Engineer: The target is a DUF3224 domain-containing protein, with this sequence: MSVHHGKEGEVVVGGSAVGELTSFTLETTGDVVESTQMSDGAKSFIAGRTSFSGTLEMHFDEADSVQTQLTAGASITFKLLPEGSSTGDRKFEGAGIITGMSVTQPLDGIVSRSVTFQGTDALTIGTE

The starting minibinder is: SLVVPARLPVKKDDSDKEVRHKIVRLVMRELKKLIKAGYADDLKKGVTLNVELDHRPPVTVNVVLDPDSDNLFYVTFGGRNVIIGIPNN

Predicted structure:
Amino acid sequence: MSVHHGKEGEVVVGGSAVGELTSFTLETTGDVVESTQMSDGAKSFIAGRTSFSGTLEMHFDEADSVQTQLTAGASITFKLLPEGSSTGDRKFEGAGIITGMSVTQPLDGIVSRSVTFQGTDALTIGTE
Amino acid sequence: SLVVPARLPVKKDDSDKEVRHKIVRLVMRELKKLIKAGYADDLKKGVTLNVELDHRPPVTVNVVLDPDSDNLFYVTFGGRNVIIGIPNN
Repeated sequence: MSVHHGKEGEVVVGGSAVGELTSFTLETTGDVVESTQMSDGAKSFIAGRTSFSGTLEMHFDEADSVQTQLTAGASITFKLLPEGSSTGDRKFEGAGIITGMSVTQPLDGIVSRSVTFQGTDALTIGTE
Repeated sequence: SLVVPARLPVKKDDSDKEVRHKIVRLVMRELKKLIKAGYADDLKKGVTLNVELDHRPPVTVNVVLDPDSDNLFYVTFGGRNVIIGIPNN
């Protein structure tokens, strides 16, 4: 009897789940513009222009129709669900452009596709 | 807290951006190894990776698991903050 490894995470790209997704990274950068609220006297901050970028890593699968959409220059939308899709689970949503793709073979692992992207709209962090 | 030595080959003419990307990929690999080897409790407390680089000063990378998640990691190094998600953790 094999031990079933629980899957609590899910990544949705282009409205469809990416098969064999194993990890992702996100980095946000941007200006933060200080604002002064006249009515209450407290300092506050509003976002200036922001950007985000990141990577998606997956097991290479030529037959996965979602993977074939992840080509350099392509526009995508995504929903990253590292904890799964239950109510209250963390999600990251955005739109971006694929900036690169590579295929690597780790010494003791499965052939992987790594895709880099540059966000084109704000990154939304929320829960399902 | 756990301290993990690591080595990252980089080229002398790699840009700062290229080196940062290589560091993040190294961290992802090391995180997957630590999870597979059963170091999840250490990741909750925080893990330090001491990364030796070719041609550059070493980099200290700090990694901590999100307190409300088994799948989100906060990674800091060189003044950068990166979120790593591992959905199949």

Analyst: Every structure and outcome here is computed, and none is measured.

Engineer: The first step changes binder Leu72 to Asp and Asn88 to Ser. Strand residue Leu72 rests against target Pro82, Arg90 and Phe92, while Asn88, in a loop, has no steady contact. What happens?

Analyst: A large predicted loss, with no reliable placement of the binder. A charge against proline and phenylalanine is probably costly, though the mutations aren't separated.

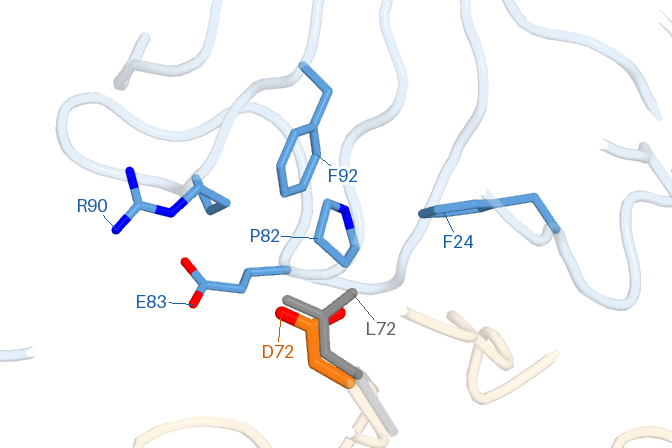
Binder Leu72 to Asp near target Pro82, Arg90 and Phe92, with the old side chain gray, the new one orange and target residues blue. Only one of the repeated predictions is pictured each time, with dashes for its possible hydrogen bonds; a bond that most other predictions lack is treated as absent in the text.

Engineer: Next come binder Val82 to Lys and Pro87 to Ala. The valine lies in a strand against target Glu27, the proline in a loop against target Pro82.

Analyst: The pair comes out far behind in the prediction, and the complex is uncertain. Lysine might disturb the strand's fit, or alanine might loosen the loop.

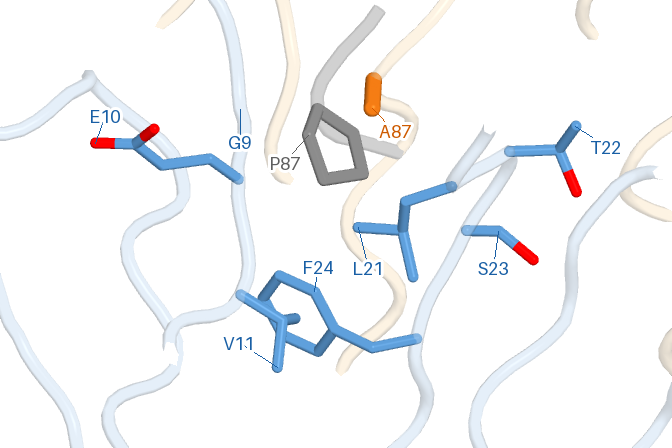
Binder Pro87 to Ala near target Leu21, Thr22, Ser23 and Phe24.

Engineer: What about binder Ile84 to Thr? It shares Val82's strand and touches target Thr25.

Analyst: It is far inferior by the score, and no convincing arrangement emerges. Threonine keeps the branching but is smaller and polar, which suggests that nonpolar bulk matters here.

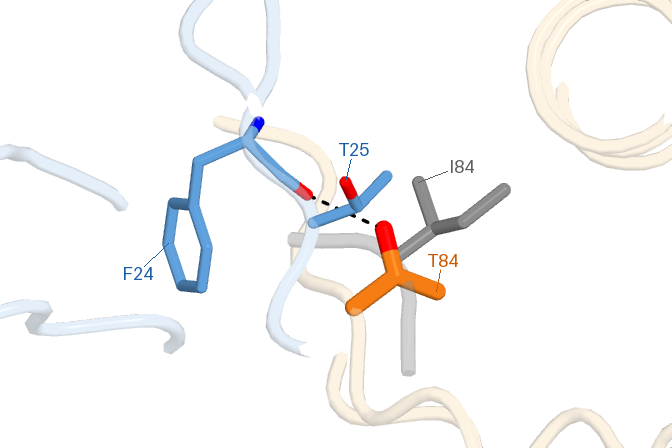
Binder Ile84 to Thr beside target Phe24 and Thr25.

Engineer: In the binder's first helix, take Val24 to Glu and Arg25 to Met. Val24 meets target Thr25, and Arg25 only grazes target Glu57, Thr104 and Ser114.

Analyst: That gives a predicted loss. The new glutamate sits close to target Glu27, while the methionine just brushes Glu57. Repulsion between the negative charges is a plausible cause.

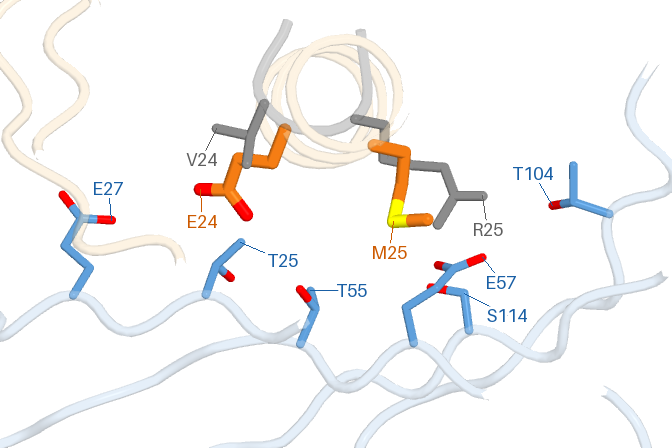
Binder Val24 to Glu and Arg25 to Met near target Thr25, Glu27 and Glu57.

Engineer: And binder Arg25 to Gln alone, replacing that same lightly touching arginine?

Analyst: It comes out ahead in the prediction and becomes the template. Gln25 has no steady target contact, so the contacts don't explain the gain.

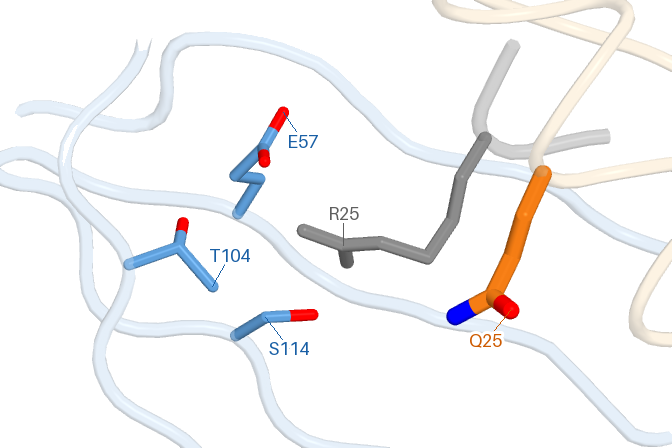
Binder Arg25 to Gln near target Glu57, Thr104 and Ser114.

Engineer: Now binder Arg20 to Lys and Asn81 to Glu. Arg20, in the first helix, has no lasting contact, and strand residue Asn81 skims target Leu26 and Glu27.

Analyst: This step is inferior by the score. Lys20 forms a salt bridge with target Glu27, and Glu81 skims the same residues as before. Adding an acid near Glu27 may outweigh the bridge.

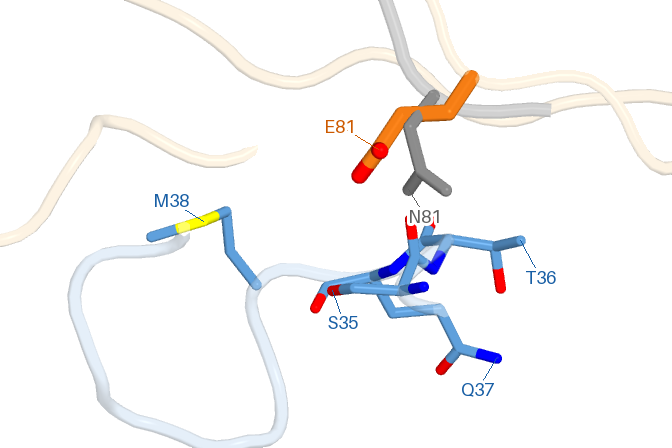
Binder Asn81 to Glu with target Ser35, Thr36, Gln37 and Met38.

Engineer: How about binder Tyr74 to Trp with Val82 to Thr? Tyr74, in Leu72's strand, brushes target Arg90, and Val82 leans on target Glu27.

Analyst: The predicted loss is large. Trp74 has no steady contact, and Thr82 only grazes target Thr25, Leu26 and Glu27. Contacts also shift around binder Met28, Asn71 and Pro87. Looser strand packing or the bulkier ring could be responsible.

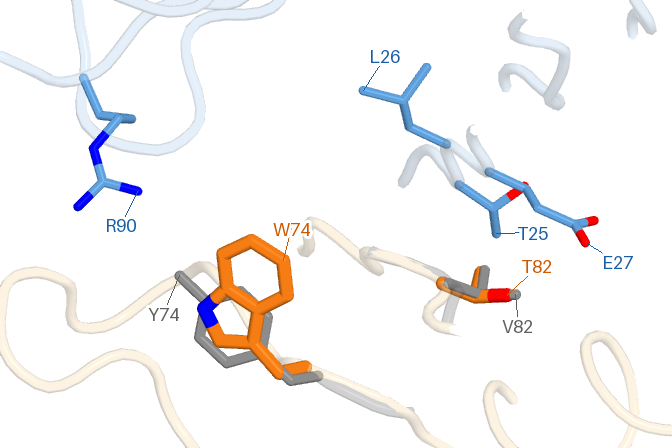
Binder Val82 to Thr and Tyr74 to Trp with target Thr25, Leu26, Glu27 and Arg90.

Engineer: Then binder Met28 to Leu and Ala40 to Arg. Met28, in the first helix, sits against target Ser23, while Ala40, in the second, has no steady contact.

Analyst: A predicted gain, so both mutations join Gln25 in the template. Leu28 still meets target Ser23, and Arg40 makes no lasting contact. The less flexible leucine may fit better, but neither mutation can be credited alone.

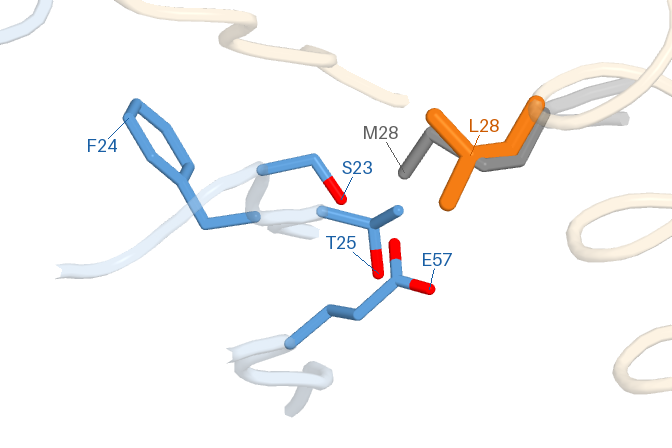
Binder Met28 to Leu near target Ser23, Thr25 and Glu57.

Engineer: Binder His21, in the first helix, lightly touches target Thr55 and Thr116. What does His21 to Gln do?

Analyst: The prediction is about level, and the template stays. Glutamine gives up those faint contacts, which suggests they contribute little.

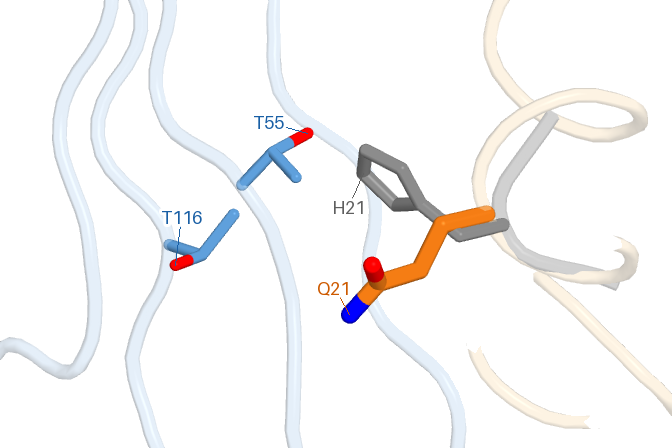
Binder His21 to Gln near target Thr55 and Thr116.

Engineer: Consider binder Asp66 to Asn. This loop aspartate forms a salt bridge with target Arg90.

Analyst: It falls far behind in the prediction. Asn66 has no steady contact, binder Leu72 leaves target Arg90, and binder Lys32 loses its bridge to target Glu57. Asparagine is similar in size but neutral, so the charge probably helps seat the binder.

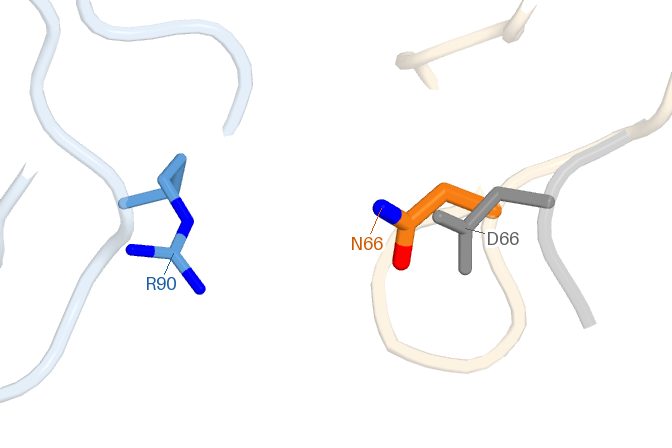
Binder Asp66 to Asn beside target Arg90.

Engineer: What of binder Tyr74 to Phe, where the tyrosine just reaches target Arg90?

Analyst: The result is a predicted loss. Phenylalanine still grazes Arg90, while binder Asn71 gains a hydrogen bond to target Pro82's backbone and binder Pro87 meets target Gly9. The missing hydroxyl may matter, but these contacts don't show why.

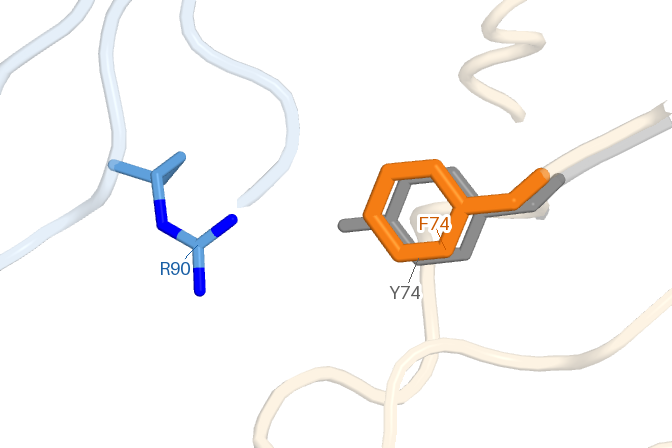
Binder Tyr74 to Phe beside target Arg90.

Engineer: Suppose we change binder Val82 to Tyr, at the strand position against target Glu27.

Analyst: By the score it is roughly a tie, so valine stays. Tyrosine lies against target Leu26 and Glu27, and binder Asn81 gains a backbone hydrogen bond with target Thr28. There seems to be room for a ring, without a clear benefit.

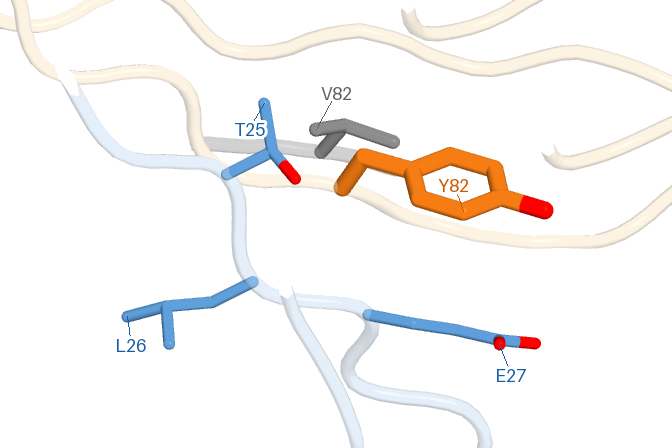
Binder Val82 to Tyr near target Thr25, Leu26 and Glu27.

Engineer: Next, binder Lys32 to Arg and Asn71 to His. The helical lysine forms a salt bridge with target Glu57, and the loop asparagine touches target Pro82.

Analyst: The prediction hardly moves, and neither is kept. Arg32 retains the bridge and adds a hydrogen bond to target Thr22's backbone, while His71 still touches Pro82. Both appear to fill the old roles.

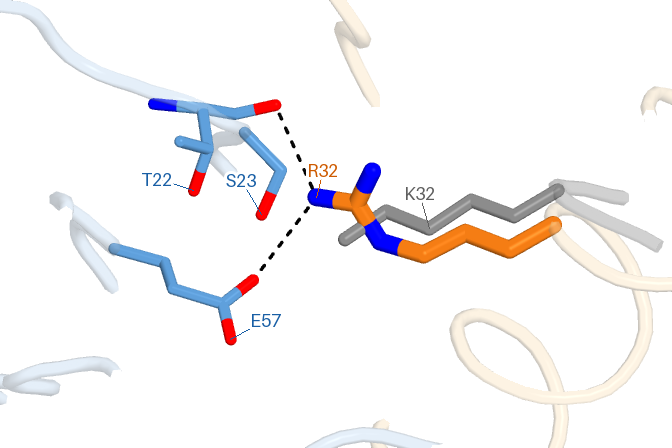
Binder Lys32 to Arg near target Thr22, Ser23 and Glu57.

Engineer: And binder Ile84 to Leu, where the isoleucine rests on target Thr25?

Analyst: That brings a large predicted loss. Leucine still touches Thr25, but binder Pro87 shifts from target Glu8 to Gly9. Taken with the threonine result, this suggests the position needs both nonpolar bulk and branching next to the backbone, a shape that suits strands.

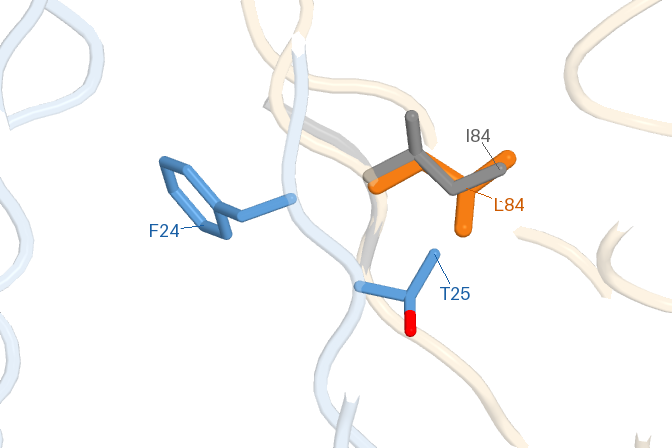
Binder Ile84 to Leu beside target Phe24 and Thr25.

Engineer: Now binder Asp66 to Asn together with Leu72 to Ile. Asp66 pairs with target Arg90, and Leu72 covers target Pro82, Arg90 and Phe92.

Analyst: It comes out behind the template in the prediction, though by less than Asp66 to Asn alone. The Arg90 bridge is gone again, but Ile72 keeps leucine's contacts and binder Arg20 gains a bridge to target Glu27. Isoleucine may partly compensate for the lost charge.

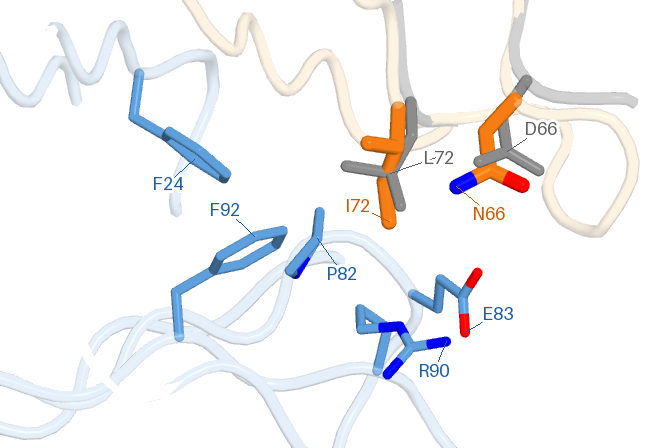
Binder Leu72 to Ile and Asp66 to Asn near target Pro82, Arg90 and Phe92.

Engineer: What about binder Leu28 to Lys and Pro87 to Tyr? Leu28 meets target Ser23, and Pro87 meets target Glu8 and Pro82.

Analyst: They are inferior by the score. Lys28 hydrogen-bonds to target Ser23 and forms a salt bridge with Glu57. Tyr87 spreads over target Gly9, Leu21, Thr22, Phe24 and Pro82, with hydrogen bonds to the Thr22 and Pro82 backbones, and binder Tyr74 bonds to target Arg90. However, binder Ser69, Asn71 and Leu72 lose their respective contacts with target Glu83, Pro82 and Arg90. The new interactions seem to come at the expense of that patch.

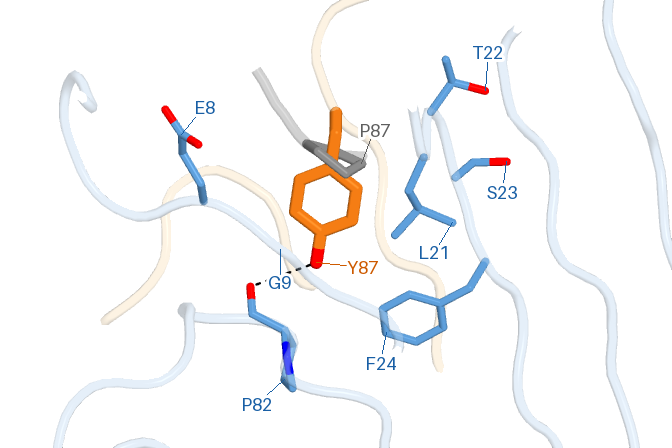
Binder Pro87 to Tyr near target Glu8, Gly9, Leu21, Thr22, Phe24 and Pro82, with the old binder overlaid on the new pose.

Engineer: Which design is best overall?

Analyst: The template carrying Arg25 to Gln, Met28 to Leu and Ala40 to Arg. It shows a large predicted gain over the start and has a confidently modelled interface.

Its sequence is: SLVVPARLPVKKDDSDKEVRHKIVQLVLRELKKLIKAGYRDDLKKGVTLNVELDHRPPVTVNVVLDPDSDNLFYVTFGGRNVIIGIPNN

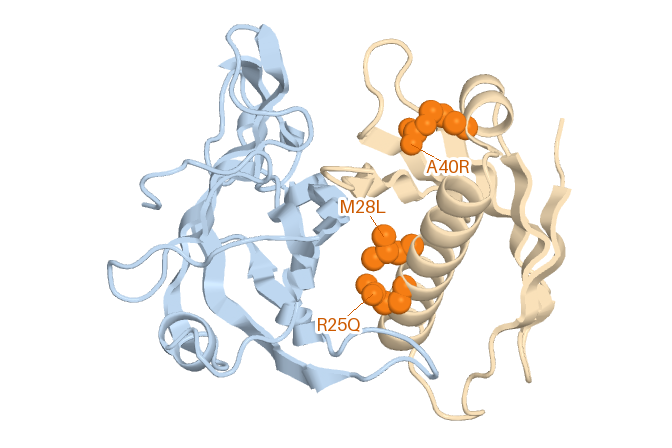
The whole final complex, with the target pale blue, the binder pale orange and side chains that differ from the start as orange spheres.

Engineer: So what does this target want from a binder?

Analyst: The predictions favor a strand paired with the target's own, with binder Ile83 and Gly85 making backbone hydrogen bonds to target Leu26 and Phe24. Along that strand, they favor isoleucine at 84, valine or tyrosine at 82, and Arg80 facing target Glu27.

Around target Pro82, Arg90 and Phe92, they favor a nonpolar residue at binder position 72, a negative charge at 66 and tyrosine at 74, with binder Ser69 bonded to target Glu83 and Pro87 retained. On the binder's helix, they favor nonpolar Val24 and Leu28 against target Thr25 and Ser23, glutamine at 25, and lysine or arginine at 32 for target Glu57.

They count against neutralizing binder Asp66 or reshaping Ile84 and, less certainly because the mutations came in pairs, against a charge at 72 or acids near target Glu27. Extra contacts alone bring no assured predicted gain, especially when established ones are lost.